# Binding Hypoxic response protein 1: mutations in a minibinder

The target, Hypoxic response protein 1 from Alphaproteobacteria: MFVKSIMRRPVTTVGPAASVRAVAALMKECGIGAVVICEAEKVVGIVTDRDIVTRYLPNAVSDGPIAAIMTRDVATCRPEQTVREAAHRMGDLQIRRLVVVDDAGAVAGIMSLGDIANDADEELAGQTLGEVVETR

The starting design, a 70-residue minibinder: PSRVAEIIESASSEDDMIDGGFDLLKETQDARILKETMDRFGAGFIVSLLAKYPPEEAIKHLKDLIREIQ

Backbone model:
């Protein structure tokens, strides 16, 4: 089974100058916990609802740009990779989500361990979660 | 029953629940209330407050509470 068969799309994206409040509004409106940040159609970052709470709020004074708190080292995979390969990458990196990018580096989709559990292989998702939460 | 649970059970909409939760946090300034709210709803509740209320006001009431539960 390929990543492209179960990846979610379209992906909600913003530019790096988007405000934290604008990103929060998108998360609420779309019912999503993560937003991908793009510049010139390239992935430059990702931010989660947890990142807003843990990185932004403790030191915040006012609204600010999402680029200040986004994760810049975005974990990615390809649409033509297998779900098993993507799950292995999640386990190795100890992350629950990959942004799917094409040859040009443009966003093609997003995939989570939950997507794997629901739409591909529940046992693989469970095994991968064990690796993700393992203390290292 | 907890005050967080009462807000959930009495809310007629997600928007009412968000308003009630924020009012409770402003009234109490109690990190235990924030922790219970985050245990039930995750980070999504806090994000909804930031989306709905002026960021300066939301930050004013949440900043120290977030620090305390981290």
């Amino acid at each position: 089974m390929f990543v492209k068969s179960i990846m979610r799309r379209p992906v909600t994206t913003v530019g790096p100058a988007a405000s934290v409040r604008a990103v929060a509004a998108l998360m609420k409106e779309c019912g999503i916990g993560a937003v991908v940040i793009c510049e010139a159609e390239k992935v430059v970052g990702i931010v989660t609802d947890r990142d807003i709470v843990t990185r932004y709020l403790p030191n915040a004074v006012s609204d600010g740009p999402i680029a200040a708190i986004m994760t810049r080292d975005v974990a990615t995979c390809r649409p033509e990779q297998t779900v098993r390969e993507a799950a292995h990458r999640m386990g190795d990196l100890q992350i629950r989500r990959l942004v799917v990018v094409d040859d040009a580096g443009a966003v093609a989709g997003i995939m989570s361990l939950g997507d794997i559990a629901n739409d591909a292989d529940e046992e693989l998702a469970g095994q991968t979660l064990g690796e993700v939460v393992e203390t290292r | 029953p907890s005050r967080v649970a009462e807000i959930i059970e009495s809310a007629s909409s997600e928007d009412d629940m968000i308003d009630g939760g924020f009012d409770l946090l402003k009234e109490t300034q109690d990190a235990r209330i924030l922790k219970e709210t985050m245990d039930r709803f995750g980070a999504g509740f806090i994000v909804s407050l930031l989306a709905k209320y002026p960021p300066e006001e939301a930050i004013k009431h949440l900043k120290d509470l977030i620090r305390e539960i981290q």

The site has two neighbouring parts. Binder helix 4 lies against a helical surface that includes target R21, A24, A25, M27, K28, D49, V53 and L57. Binder helix 5 shares some of that surface and follows the target loop from P58 to D63.

All structures and binding effects here are inferred by computation, not observed in experiments. Each round starts from the best design so far and is compared with it.

## Round 1: A43D

Binder A43, in helix 4, rests against target D49. How does the A43D variant fare compared with the starting design?

Prediction: About equally. D43 forms a salt bridge with target R50 and touches V53, but it also sits near the negative D49. Attraction and repulsion may cancel. The starting design stays.

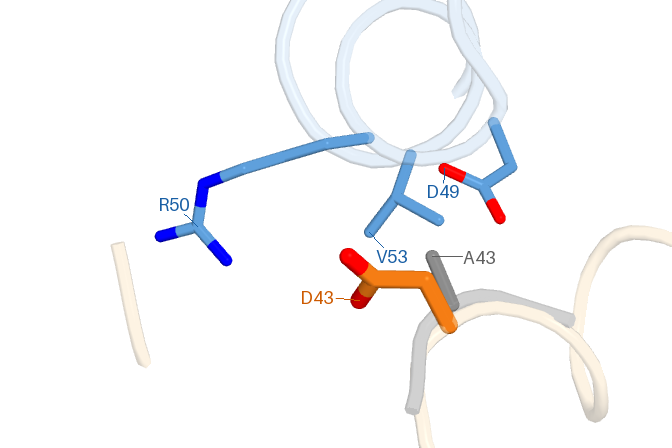
A43D beside target D49, R50 and V53, with the old side chain gray, the new one orange and target residues blue. Each close-up shows one of several predicted models, with close polar atoms joined by dashes; the discussion ignores those that don't recur across predictions.

## Round 2: F41L and A43D

Binder F41, in helix 3, has no steady target contact, while A43 touches target D49. Would F41L with A43D make binding weaker or stronger?

Prediction: Stronger, most likely. D43 again pairs with target R50, and binder L62 now meets target L57. Since A43D alone is neutral, the gain appears to need F41L, possibly in concert with D43. L41 makes no steady contact either, so it may act through the binder's internal packing. Both mutations are carried forward.

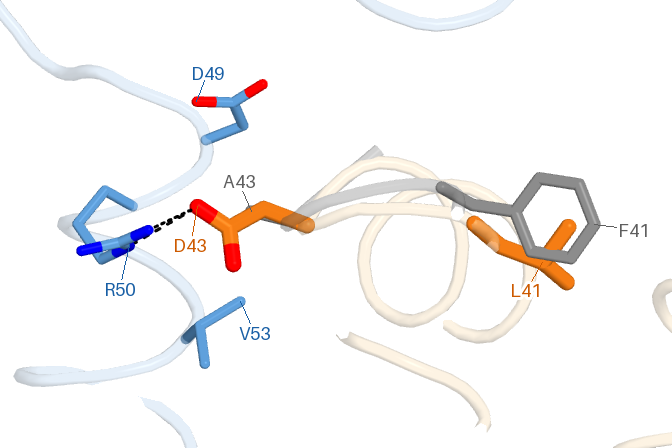
A43D and F41L, with target D49, R50 and V53.

## Round 3: I46M

Binder I46, in helix 4, sits against target V53 and L57. Is there any binding penalty from I46M?

Prediction: Yes, a large one. M46 reaches the same residues, while target L57 gains contact with binder L50 and loses it with L62. These shifts hardly explain the size of the loss; compact, branched isoleucine may fit better than flexible methionine. I46 stays.

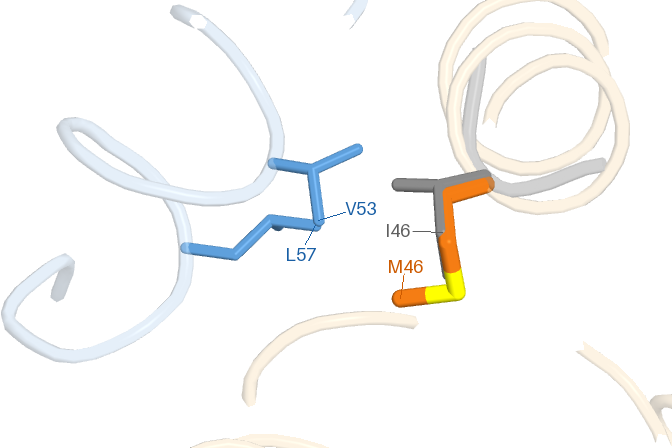
I46M with target V53 and L57.

## Round 4: V47Y and K52Q

In binder helix 4, V47 nestles against target A24, M27 and D49, and K52 grazes target R21. Do V47Y and K52Q together improve or worsen binding?

Prediction: They worsen it greatly, and no reliable bound structure emerges. Tyrosine may be too large for valine's space, but its effect cannot be separated from that of K52Q. Neither is kept.

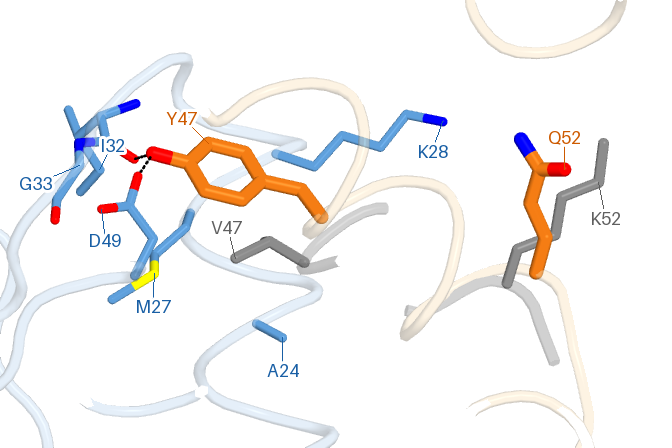
V47Y and K52Q, with target residues including A24, M27, K28 and D49.

## Round 5: D15Q

Binder D15, in helix 2, forms a salt bridge with target K28. How does D15Q fare against the best design so far?

Prediction: It fares worse. Q15 has no lasting target contact. Elsewhere, binder Y53 gains a backbone hydrogen bond to target R21, and binder I46 loses target L57. The likely cost is the missing charge pair, which neutral glutamine cannot supply. D15 stays.

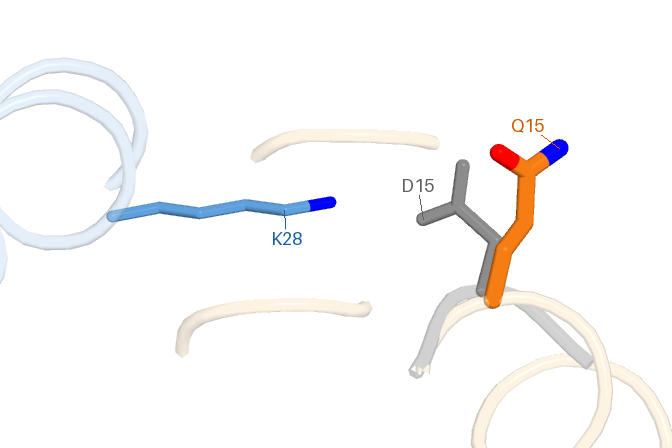
D15Q with target K28.

## Round 6: D15V

D15V puts a hydrophobic side chain in place of the binder aspartate that pairs with target K28. Would this variant bind more weakly or more strongly?

Prediction: Much more weakly, most likely, and the binder's placement becomes uncertain. Valine cannot make the salt bridge and is also a poor helix former, which may explain why it does worse than glutamine. The mutation is dropped.

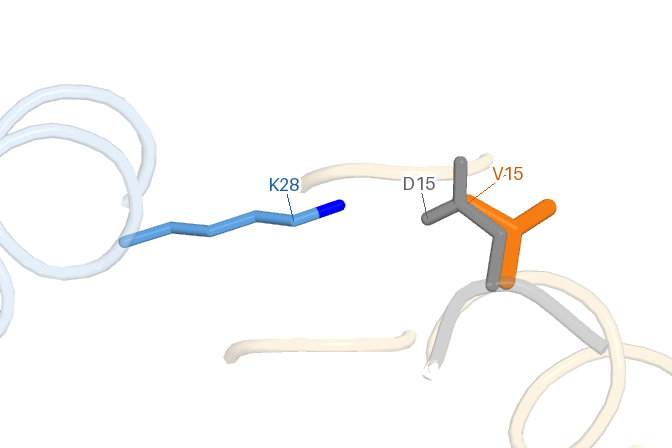
D15V laid onto the earlier design's pose, with target K28.

## Round 7: L62H

Binder L62, in helix 5, leans on target L57. Does L62H carry a binding penalty?

Prediction: Yes, a heavy one, with no dependable model of the complex. A polar ring probably suits this hydrophobic spot poorly and may also disturb the binder's own core. L62 is retained.

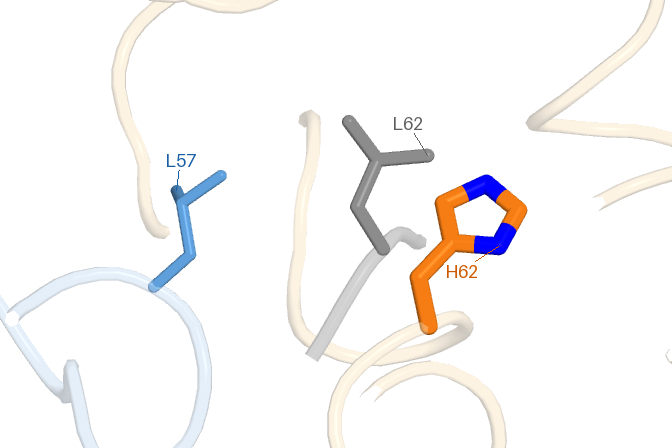
L62H with target L57.

## Round 8: D15T

D15T offers target K28 a small, hydroxyl-bearing binder residue in place of its salt-bridge partner. Does that improve or worsen binding?

Prediction: It worsens it. T15 makes no steady contact, and binder I46 and I59 lose target L57 and V61 respectively, although binder Y53 gains a backbone hydrogen bond to target R21. Glutamine, valine and threonine all fall short, which suggests that the negative charge matters. D15 stays.

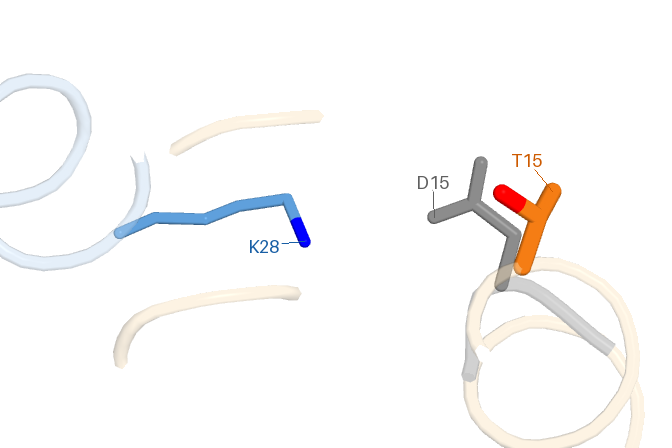
D15T with target K28.

## Round 9: R67K

Binder R67, in helix 5, lies against target P58 and hydrogen-bonds to its backbone. How does R67K compare with the best design so far?

Prediction: It fares about equally. K67 keeps both interactions, and binder A51 picks up target A24. Either long, positive side chain seems able to reach the backbone and donate the bond. With no clear gain, R67 remains.

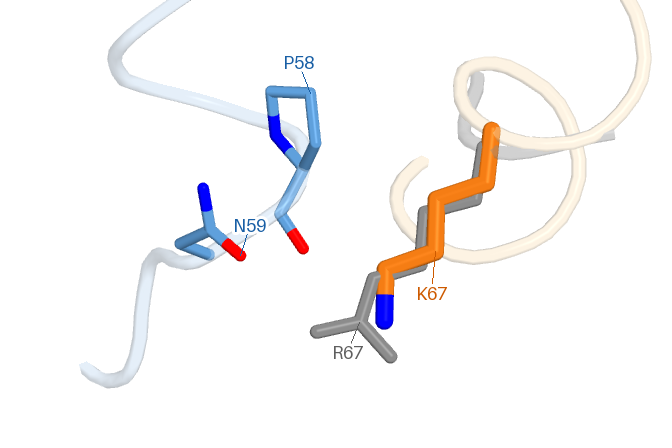
R67K with target P58 and N59.

## Round 10: A51E

Binder A51, in helix 4, touches target A25 and K28. Would A51E make binding weaker or stronger?

Prediction: Far weaker, most likely, with no trustworthy bound arrangement. Glutamate could in principle pair with target K28, but the helices probably approach too closely here to admit a long, charged side chain. A51 stays.

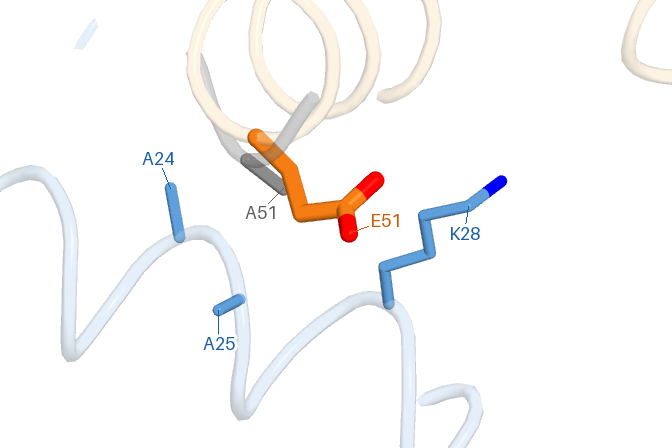
A51E with target A24, A25 and K28.

## Round 11: A51I and K63D

Binder A51 meets target A25 and K28. Binder K63, in helix 5, lies along target P58 and N59 and hydrogen-bonds to the backbone of A60. Any binding penalty from A51I with K63D?

Prediction: Yes, a severe one, and the binder cannot be placed reliably. Isoleucine may crowd the target helix, while aspartate lacks lysine's reach and hydrogen-bond donor. Either or both could be responsible, and neither is kept.

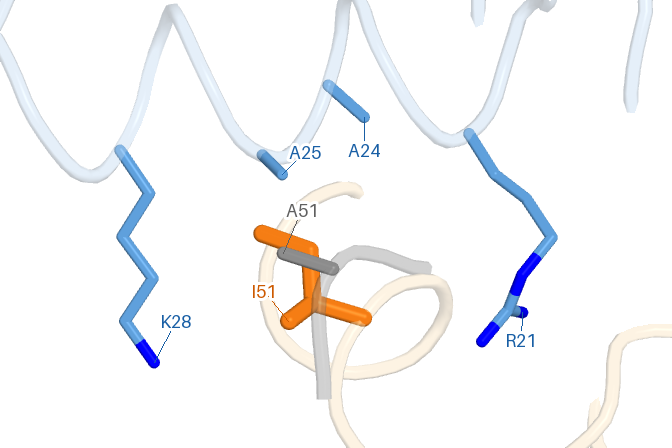
A51I with target R21, A24, A25 and K28.

## Round 12: Y53W and I59K

Binder Y53, in a loop, brushes target R21, while binder I59, in helix 5, rests on target A60, V61 and S62. Do Y53W and I59K improve or worsen binding?

Prediction: They worsen it sharply, leaving the bound structure in doubt. Lysine may bury a charge against the target loop, and tryptophan may be too bulky, but this pair does not isolate either effect. Both are dropped.

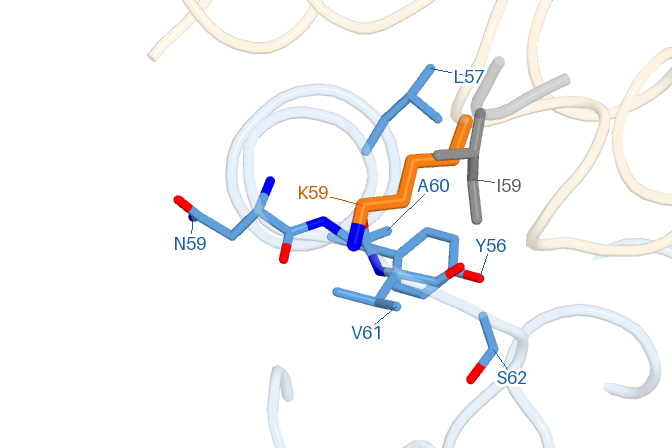
I59K laid onto the earlier design's pose, with target residues including A60, V61 and S62.

## Round 13: A58V

Binder A58, in helix 5, has no steady contact with the target. How does A58V fare against the best design so far?

Prediction: It fares better. V58 only just reaches target L57, binder I66 regains target V53, and binder L62 loses target L57. With so little direct contact, the added hydrophobic bulk may help by adjusting how helix 5 sits. A58V is carried forward with F41L and A43D.

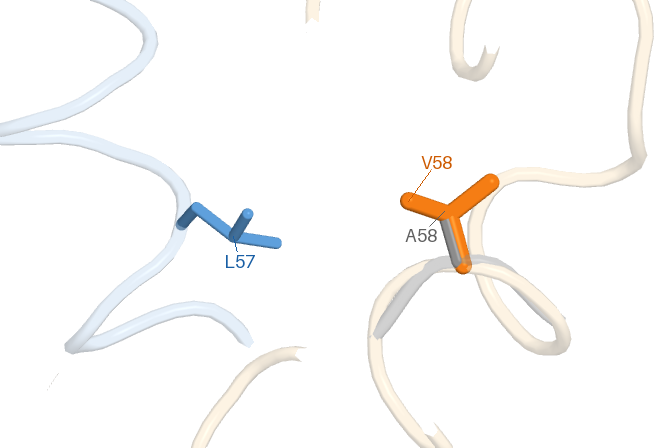
A58V with target L57.

## Round 14: I59F

Binder I59 now contacts target A60 and S62. Would the I59F variant bind more weakly or more strongly?

Prediction: Much more weakly, most likely. F59 adds target Y56, L57 and V61 to its contacts, and binder R67 gains a hydrogen bond to target N59. However, binder M38 and I66 lose target V53, and binder L50 loses target Y56. The ring may act as a wedge, gaining neighbours at the expense of the wider fit. I59 stays.

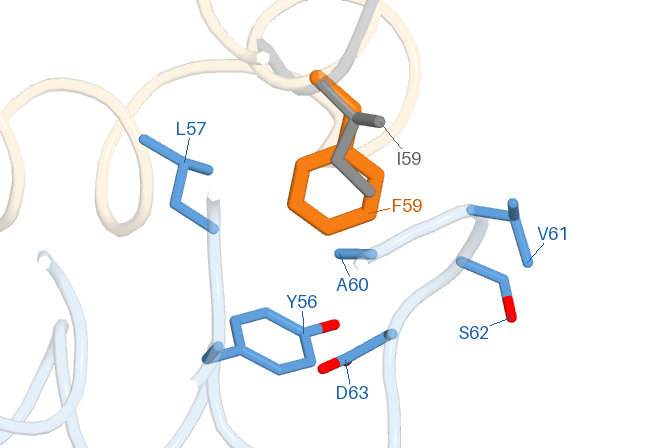
I59F with target residues including Y56, L57, A60, V61 and S62.

## Round 15: Y53L

Binder Y53, between helices 4 and 5, makes only glancing contact with target R21. Is there a binding penalty from Y53L?

Prediction: Yes, a large one, with no convincing model of the complex. So light a contact does not explain the result. Tyrosine may instead help hold the two binding helices in position. Y53 is retained.

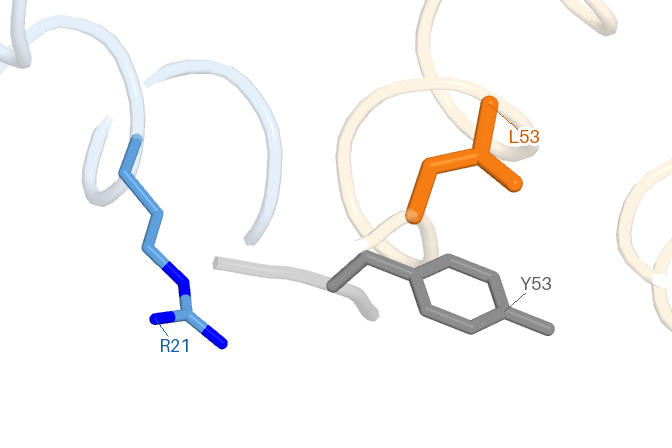
Y53L laid onto the earlier design's pose, with target R21.

## Round 16: V47D

Binder V47 fits against target A24, M27 and D49. Does V47D improve or worsen binding?

Prediction: It worsens it greatly, and the binder's position is unresolved. Aspartate would probably have to shed water beside the nonpolar target A24 and M27 while facing the like charge of D49. V47 stays.

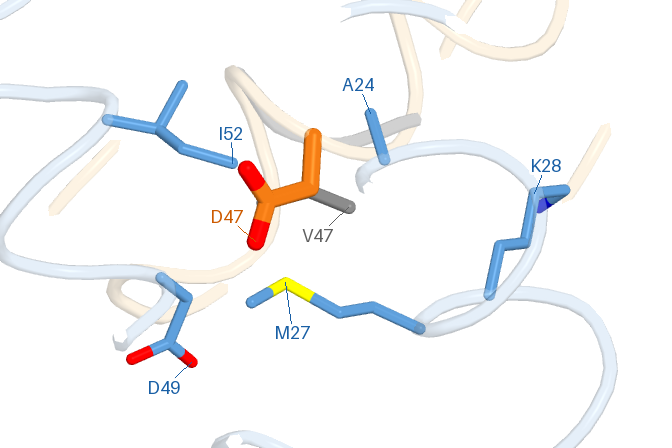
V47D with target A24, M27, K28, D49 and I52.

## Round 17: P54E

Binder P54, in the loop before helix 5, has no lasting target contact. How does P54E compare with the best design so far?

Prediction: It fares about equally. E54 forms a salt bridge with target R21, but competition from water or the loss of proline's rigidity may offset it. The mutation is not adopted.

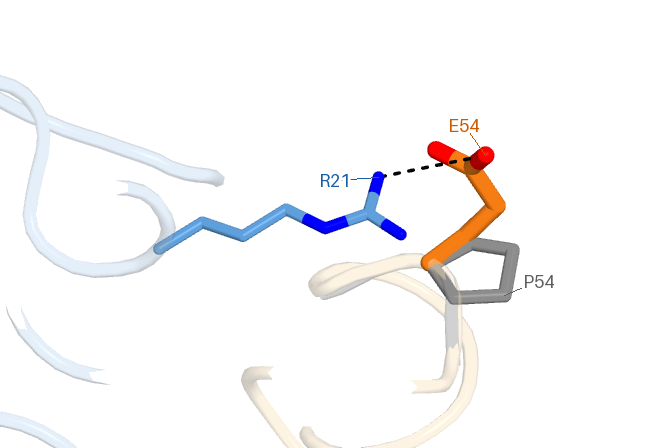
P54E with target R21.

## Round 18: D16E and R67K

Binder D16, in helix 2, makes no steady target contact, while binder R67 touches target P58 and bonds to its backbone. Would D16E with R67K make binding weaker or stronger?

Prediction: Probably neither; it is roughly equal. E16 finds no steady partner, and K67 touches target P58 without the hydrogen bond. Both mutations preserve charge, and that bond seems dispensable in this variant. Neither is carried forward.

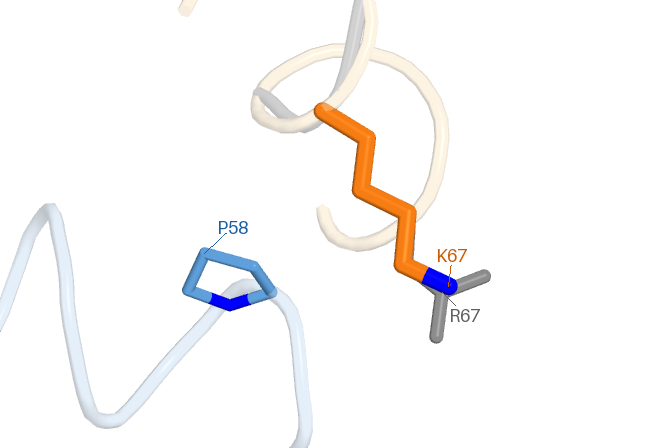
R67K with target P58.

## Round 19: Q70S

Binder Q70, at the chain's end, hydrogen-bonds to the backbone of target V53. Any binding penalty from Q70S?

Prediction: None, and no bonus either. The shorter serine loses the contact, suggesting that a bond from this probably mobile end contributes little. Q70 remains.

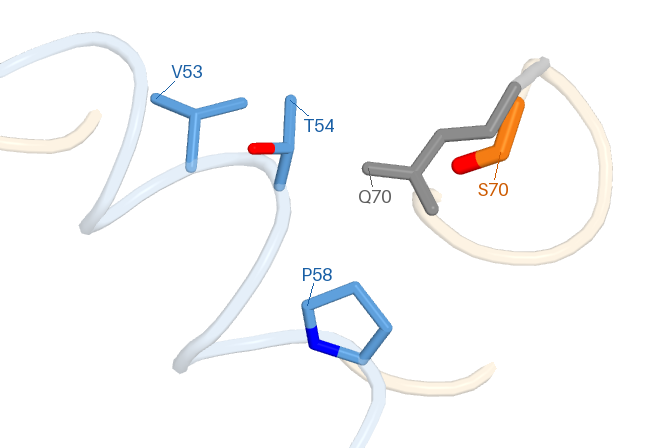
Q70S with target V53, T54 and P58.

## Which design comes out best?

The best design carries F41L, A43D and A58V, and its predicted binding is far better than that of the starting design.

Its sequence: PSRVAEIIESASSEDDMIDGGFDLLKETQDARILKETMDRLGDGFIVSLLAKYPPEEVIKHLKDLIREIQ

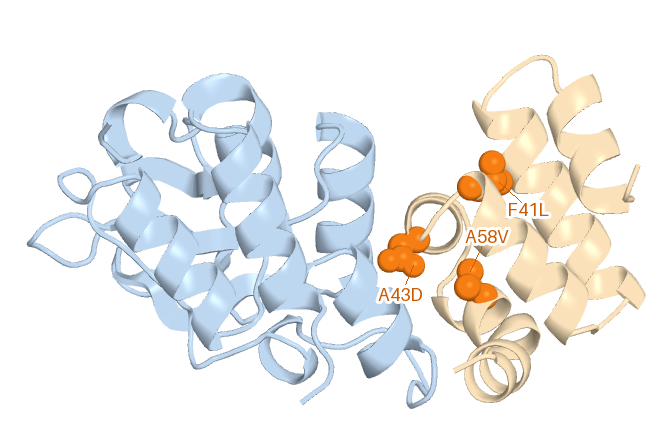
The whole final complex, with the target pale blue, the binder pale orange and the side chains of F41L, A43D and A58V as orange spheres.

## What does this target want from a binder?

The predictions favor closely fitted hydrophobic side chains on binder helices 4 and 5. Binder I46 and I66 cover target V53 and L57, binder V47 meets target A24 and M27, and binder I59 lies on the target loop. They favor keeping alanine at binder position 51, facing target A25 and K28, and aspartate at position 15 to pair with that lysine. Binder K63 and R67 bond to the target loop's backbone, and lysine appears to serve equally well at 67.

Binder residues with little direct contact also count. The predictions favor L41 (tested only alongside D43), V58, tyrosine over leucine at 53 and leucine over histidine at 62. By contrast, adding a salt bridge at 43 or 54 on its own, or removing the hydrogen bond at 70, leaves predicted binding about the same.

The predictions argue against methionine at binder position 46, negative charge at 47 or 51, phenylalanine at 59 and uncharged residues at 15. Bulky side chains at 47 and 51, lysine at 59 and aspartate at 63 are also suspect, though that evidence comes mainly from paired mutations.